Edits to a nanobody directed at an actinomycete glutamine amidotransferase-like protein

The target was a type 1 glutamine amidotransferase-like domain-containing protein from Actinomycetes, possibly one domain of it: MLYVAGGNTVVLLASLRRRGADVVLIEKVRAGLPYIGSSAGSIVTGPSLEPVSIMDDPSEAPELTDRNGLGLVDTVVIPHADGALPPYPPELITQIKQTYDSEYPLTFLDDDQALLVENGPPRLIASP

The starting binder was a nanobody (VHH): EVQLVESGGGLVQAGGSLRLSCVASGITIGHPPLAWYRQPPGNERDWVATIGSTPTLYADSVKGRFTVSRDNAKNTLYLQMNSLEPEDTATYYCWDNRNEIWGQGTLVTVSS

Predicted starting complex, target first:
Amino acid sequence: MLYVAGGNTVVLLASLRRRGADVVLIEKVRAGLPYIGSSAGSIVTGPSLEPVSIMDDPSEAPELTDRNGLGLVDTVVIPHADGALPPYPPELITQIKQTYDSEYPLTFLDDDQALLVENGPPRLIASP
Amino acid sequence: EVQLVESGGGLVQAGGSLRLSCVASGITIGHPPLAWYRQPPGNERDWVATIGSTPTLYADSVKGRFTVSRDNAKNTLYLQMNSLEPEDTATYYCWDNRNEIWGQGTLVTVSS
């Protein structure tokens, strides 16, 4: 089982791609390695980092020009969905939903939740 | 030592404008996310705007009237407030998420 935690998702994805760790990670998870992601670790598994760009500043990894995620799941995770973190109140989370809901399936993740990926539909679990 | 200091508040008549400043020391303002909040007298803090490197998002109550900008050379975040209404009366705070700190606040009073 692999657990990937938070930080800036653009920095995380850039780090994975720099040494090809993304390819190995995708192969292992598709072969059945259980994967748990919280915050950045959950967002990176989806199709795109664009819906969270207000949360995870792309300028912190300017070398990352392709902001598609790992493609392990078909949904974009929106973190901090309980509205408890000051820059991301419930009204802001609602605006993200209104902007991107027609383009991507969205999964809203509270700060005490994580995403479990097991080569199938992902599940929300309590954060370990 | 990391500090945020808001300034530019004061008394203004309805329909007027003010520009607030949030000056940072010990951090670089160019590292979002940053936010503006306000606390009306006797009420909870209300979200005003969140500043990212992509679009800035605004509360619906201020959209079209308030604009966030920044000057990286001065390490300063600005809130331009136009068409002020008495309901905009509040203490205005900036928030730096990276360091999890608030500024001290600056009072804006809008008279009718």

Numbering ran sequentially along each chain, without an antibody scheme. The target's site included a loop from Pro86 to Pro89, helical residues including Glu91, Leu92, Gln95 and Ile96, and a partly acidic stretch around Ile54 and Asp57. The nanobody met it with its three binding loops (CDR1 to CDR3) and several framework residues. All structures were computed, and every statement about binding was a prediction from a modelled interface, not a measurement. Each step edited the best design so far, the incumbent, and was compared with it.

The first step put glutamine in place of Pro32 in CDR1 and was predicted to diminish binding. The proline had rested against the target's Asp57, whereas the variant could not be placed with confidence. Proline restricts the backbone, so its ring may have helped to shape the loop.

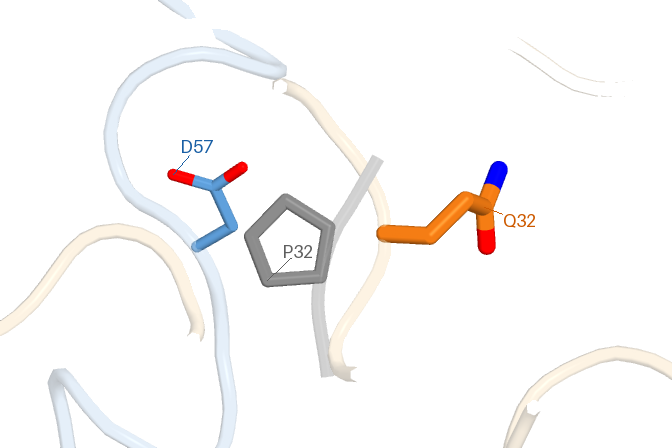
Glutamine in place of Pro32, overlaid on the earlier pose near target Asp57, with the old side chain gray, the new one orange and the target blue. Each close-up shows one of several predicted models, with close polar atoms joined by dashes; only those that persist from model to model count as bonds in the text.

With leucine in place of Ala59 in CDR2, predicted affinity fell. The alanine had only grazed the target's Glu91, and no reliable pose emerged for the variant. A larger nonpolar group may have fitted poorly beside that acid.

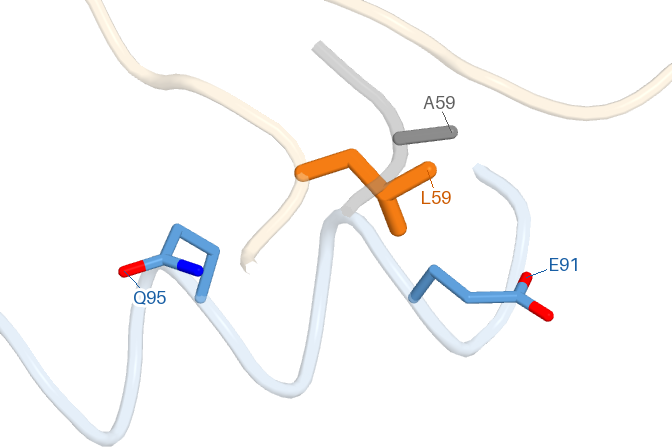
Leucine in place of Ala59, with target Glu91 and Gln95.

Tyrosine in place of Pro33 in CDR1 was predicted to be deleterious. The compact proline had lain against the target's Pro87 and Tyr88. The variant's position was uncertain, leaving open whether added bulk or lost rigidity mattered more.

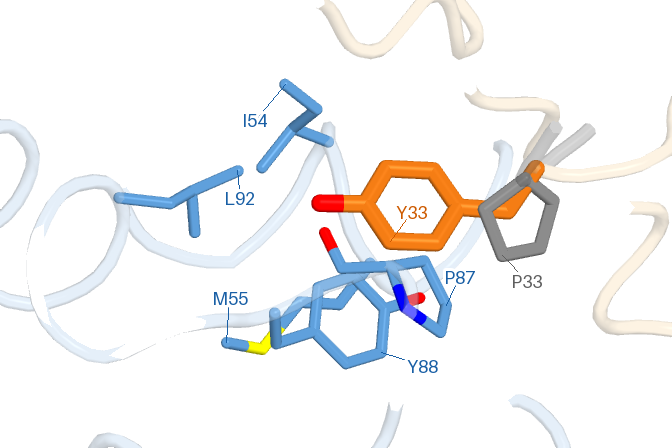
Tyrosine in place of Pro33, overlaid on the earlier pose near target Ile54, Pro87 and Tyr88.

The next step combined lysine in place of Pro32 with valine in place of Gly52 in CDR2, and was predicted to impair binding. Lysine might in principle have paired with the target's Asp57, and valine could have extended the glycine's faint contact with the target's Ile54. No dependable pose supported either idea, and the starting design remained the incumbent.

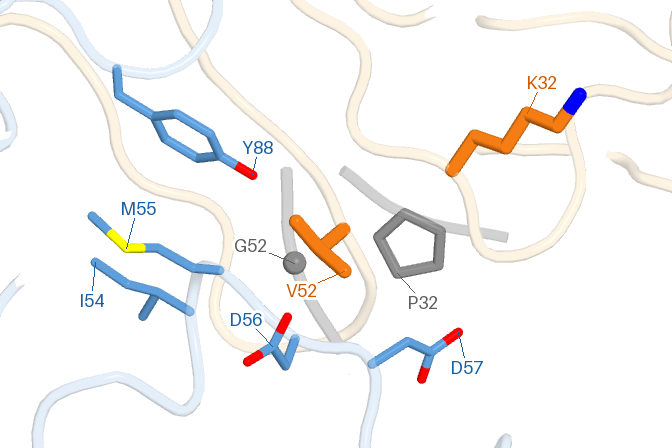
Lysine in place of Pro32 and valine in place of Gly52, with target Ile54, Asp56 and Asp57.

Glycine in place of Tyr58 in CDR2 was predicted to boost binding. The tyrosine had hydrogen-bonded to the target's Gln95 through its backbone, and glycine kept that bond, while framework Trp47 gained contact with the same glutamine. The aromatic ring was apparently dispensable, and removing it may have let this edge settle against the helix. The edit was carried forward.

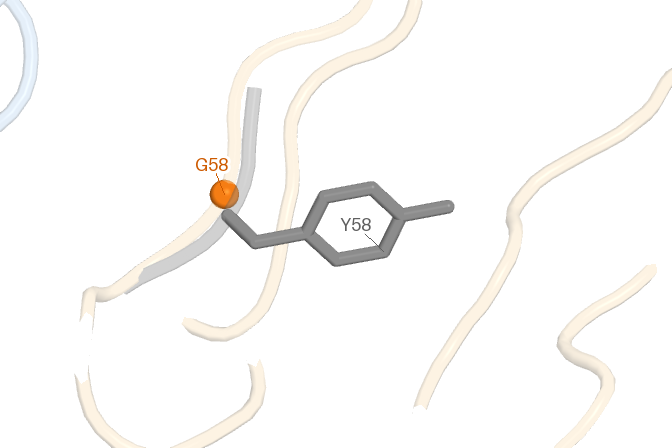
Glycine in place of Tyr58, with no target residue near enough to draw.

Predicted affinity rose with arginine in place of Pro55 in CDR2. The proline had touched the target's Ser53 and Ile54; the arginine instead reached Thr99 and Tyr100, hydrogen-bonding to the latter. CDR1 shifted too, as His31 met the target's Ser59, Pro32 left Asp57, and Pro33 exchanged Pro87 and Tyr88 for Met55 and Asp56. A long side chain with a hydrogen-bonding tip plausibly suited the distant tyrosine. This variant became the incumbent.

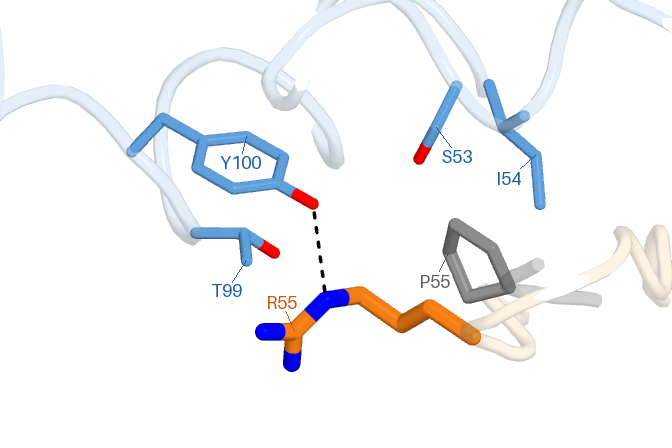
Arginine in place of Pro55, with target Ser53, Ile54, Thr99 and Tyr100.

Leucine in place of Ile51 and phenylalanine in place of Leu57, both in CDR2, gave what was expected to be a much weaker binder. Ile51 had scarcely met the target, but Leu57 had sat among its Ile54, Leu92, Gln95 and Ile96, a largely hydrophobic patch. The variant lacked a trustworthy pose, and the two edits could not be separated.

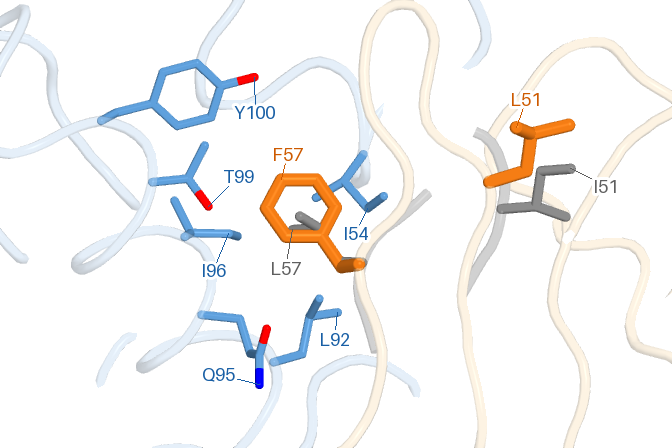
Leucine in place of Ile51 and phenylalanine in place of Leu57, with target Ile54, Leu92, Gln95 and Ile96.

Histidine in place of Arg55 was predicted to diminish binding. The shorter side chain fell back onto the target's Ser53 and Ile54, giving up Thr99 and the hydrogen bond to Tyr100. Among other shifts, the binder's Leu57 lost the target's Ile96, although Trp95 gained Pro86. This supported the inference that arginine's reach mattered.

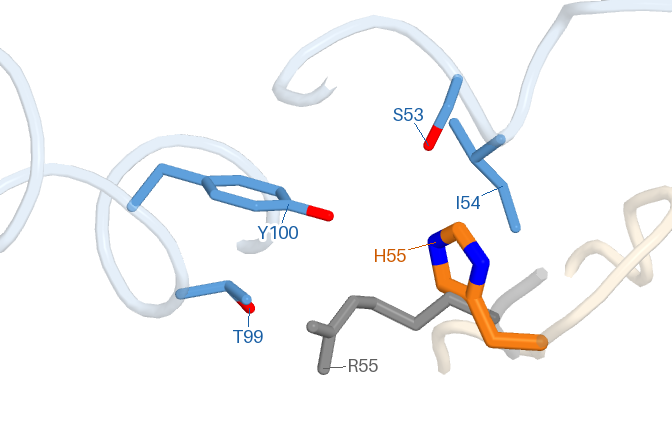
Histidine in place of Arg55, with target Ser53, Ile54, Thr99 and Tyr100.

With methionine in place of Pro33 and phenylalanine in place of Leu57, predicted affinity fell sharply. Phenylalanine kept the leucine's partners, while methionine touched the target's Ile54, Met55 and Tyr88 where proline had touched Met55 and Asp56. The binder's His31 left the target's Ser59, and Pro32 regained Asp57. These contacts did not explain so large a drop.

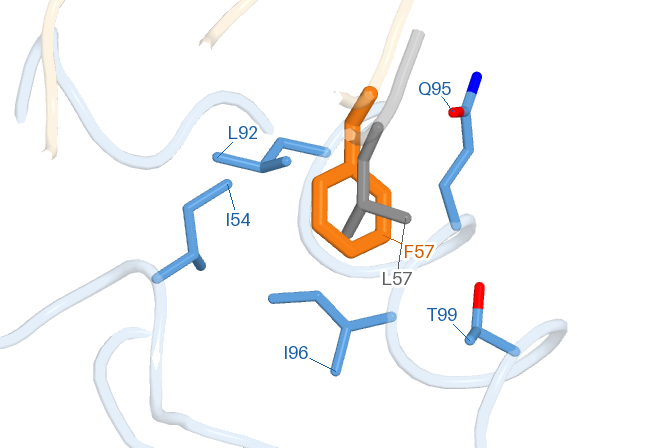
Phenylalanine in place of Leu57, with target Ile54, Leu92, Gln95 and Ile96.

Glycine in place of Arg55, together with isoleucine in place of Leu57, was predicted to impair binding severely. The modelled complex was too uncertain to read. Glycine had no side chain to reach the target's Tyr100, and isoleucine's branching near the backbone may have fitted the hydrophobic patch less well. Arg55 and Leu57 stayed.

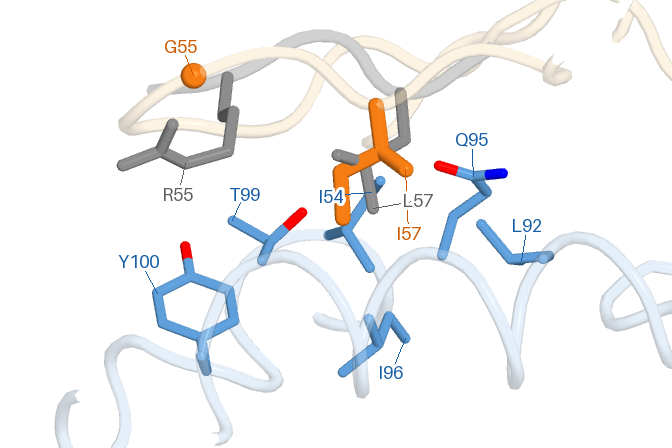
Glycine in place of Arg55 and isoleucine in place of Leu57, with target Ile54, Leu92, Ile96 and Tyr100.

Aspartate in place of Thr54 in CDR2 and tyrosine in place of Leu57 were together predicted to improve binding. The threonine had hydrogen-bonded to the target's Glu50 and Ser53; the aspartate instead formed a salt bridge with its Arg67. Tyrosine covered the same patch as leucine. The binder's Pro32 and Pro33 returned to their original partners, and Trp47 left the target's Gln95. The new charge pair offered a plausible explanation, though neither edit was tested alone. Both entered the incumbent.

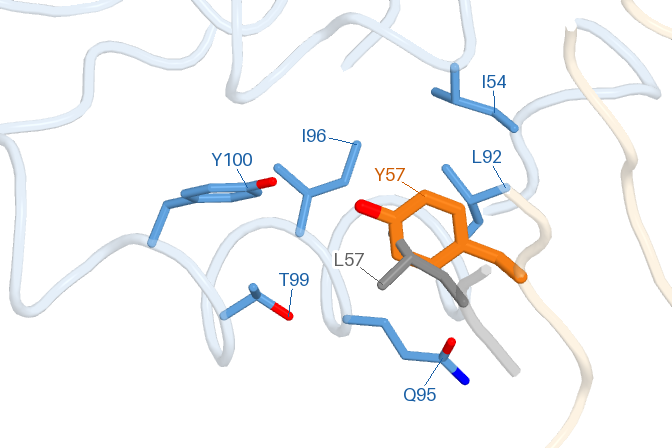
Tyrosine in place of Leu57, with target Ile54, Leu92, Gln95 and Ile96.

Threonine in place of Ile51 with lysine in place of Tyr57 was predicted to be strongly deleterious. No credible pose was obtained. Lysine would have brought a charge to the patch around the target's Leu92 and Ile96, while threonine may have weakened the nanobody's internal packing, since Ile51 hardly contacted the target.

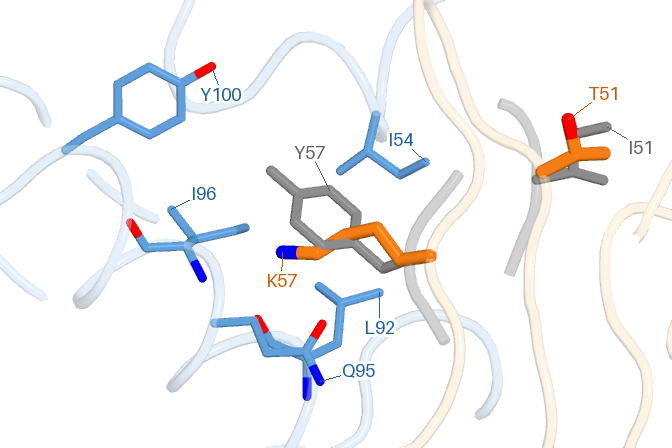
Threonine in place of Ile51 and lysine in place of Tyr57, overlaid on the earlier pose near target Ile54, Leu92 and Ile96.

Alanine in place of Gly52 was predicted to diminish binding greatly. The added methyl group pressed on the target's Ile54, which glycine had only brushed, but the binder's Pro32 lost the target's Asp57 and its Ser53 lost Pro58. Even this small addition may have displaced neighbouring residues or disfavoured a backbone shape open to glycine.

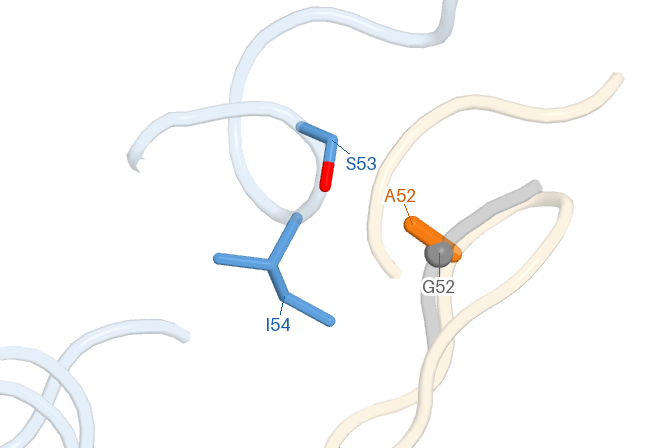
Alanine in place of Gly52, with target Ser53 and Ile54.

A variant with isoleucine in place of Ala35 in CDR1 and arginine in place of Gly58 was expected to be a far weaker binder. Isoleucine still touched the target's Pro87, arginine kept the backbone bond to Gln95, and the binder's Trp47 and Asp60 gained contacts with that glutamine. However, the binder's Pro33 and Thr50 both lost Pro87, including the threonine's hydrogen bond to its backbone. The bulkier isoleucine may have crowded that loop, although the arginine could also have contributed.

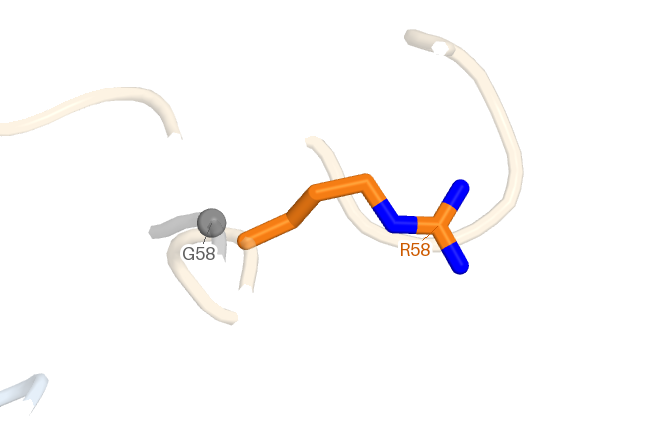
Arginine in place of Gly58, with no target residue close enough to draw.

Predicted affinity fell steeply with methionine in place of Gly52 and threonine in place of Tyr57. The variant could not be positioned reliably. Methionine added bulk beside the target's Ile54, where alanine alone had been costly, and threonine was probably too short to cover the tyrosine's patch.

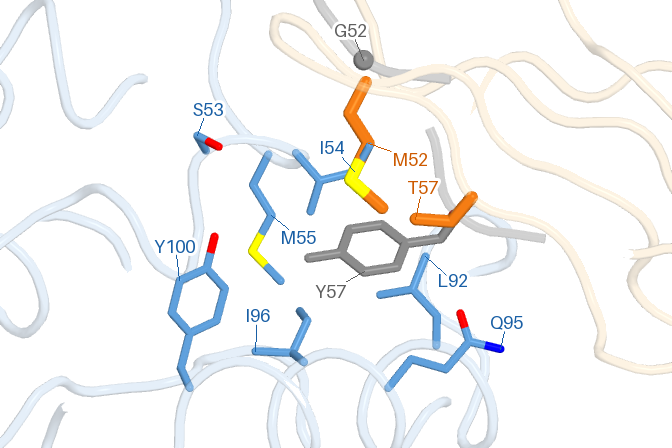
Methionine in place of Gly52 and threonine in place of Tyr57, overlaid on the earlier pose near target Ile54, Leu92 and Ile96.

Isoleucine in place of Arg55 and leucine in place of Trp95 in CDR3 were predicted to impair binding markedly. In this incumbent, the arginine formed a salt bridge with the target's Glu50 and hydrogen bonds to its Ser53 and Tyr100, despite lying near the like-charged Arg67. Isoleucine retained only the contact with the target's Ile54. Leucine still met the target's Pro86 and Pro87, but the binder's Asp54 lost its salt bridge, Thr50 its packing on Pro87, and Ser53 its contact with Pro58. The dismantled polar network was a likely cause, though the smaller residue at position 95 could not be excluded.

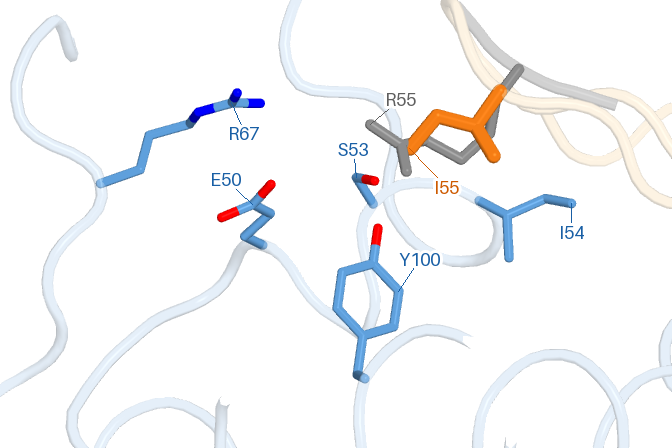
Isoleucine in place of Arg55, with target Glu50, Ser53, Ile54, Arg67 and Tyr100.

Serine in place of Gly30 in CDR1 and histidine in place of Asn99 in CDR3 were predicted to be beneficial. Neither position touched the target consistently before or after, so direct contacts did not explain the gain, and an effect on loop shape remained conjecture. Both edits were kept.

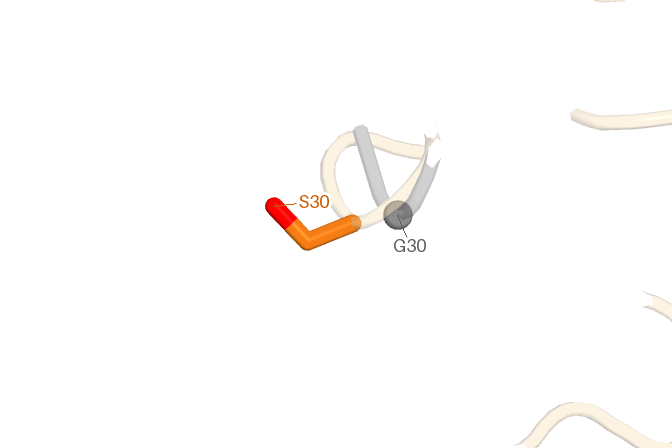
Serine in place of Gly30, with no target residue within drawing range.

That variant was the best overall, with a confidently modelled interface, and was expected to be a much stronger binder than the starting design. It carried Ser30, Asp54, Arg55, Tyr57, Gly58 and His99: EVQLVESGGGLVQAGGSLRLSCVASGITISHPPLAWYRQPPGNERDWVATIGSDRTYGADSVKGRFTVSRDNAKNTLYLQMNSLEPEDTATYYCWDNRHEIWGQGTLVTVSS

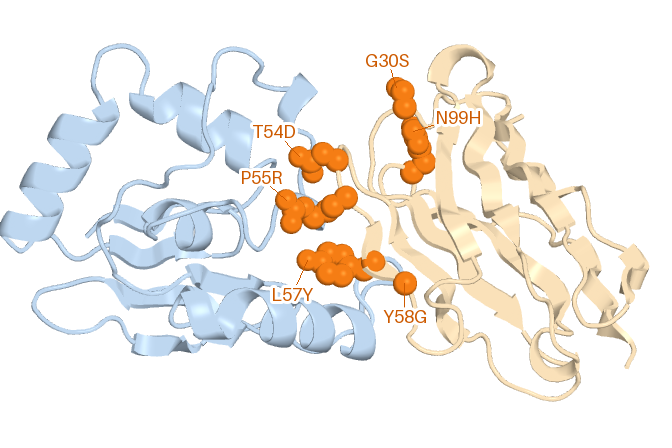
The whole final complex, with the target pale blue, the binder pale orange and side chains differing from the start as orange spheres.

Taken together, the predictions favoured a binder that covered two largely nonpolar surfaces and matched the charges beside them. In the final model, the target's Pro86 to Pro89 loop was held by the binder's Pro33, Thr50, Asn97 and aromatic Tyr37, Trp47, Trp95 and Trp102, with Tyr37 and Thr50 hydrogen-bonding to its backbone. The patch around the target's Ile54, Leu92 and Ile96 accommodated leucine or tyrosine at binder position 57; phenylalanine, isoleucine, lysine and threonine appeared only in unfavourable pairs. The target's Glu50, Tyr100 and Arg67 were best served by a long, basic hydrogen-bond donor at binder position 55 and an acid at 54. The binder's His31 and Arg98 also engaged the target's Glu60, although neither was edited.

The predictions further favoured glycine at binder positions 52 and 58, alanine at 59 and proline at 32 and 33. They argued against shortening Arg55, adding bulk at position 52, or disturbing the hold on the target's Pro87, even when an edit gained a contact elsewhere.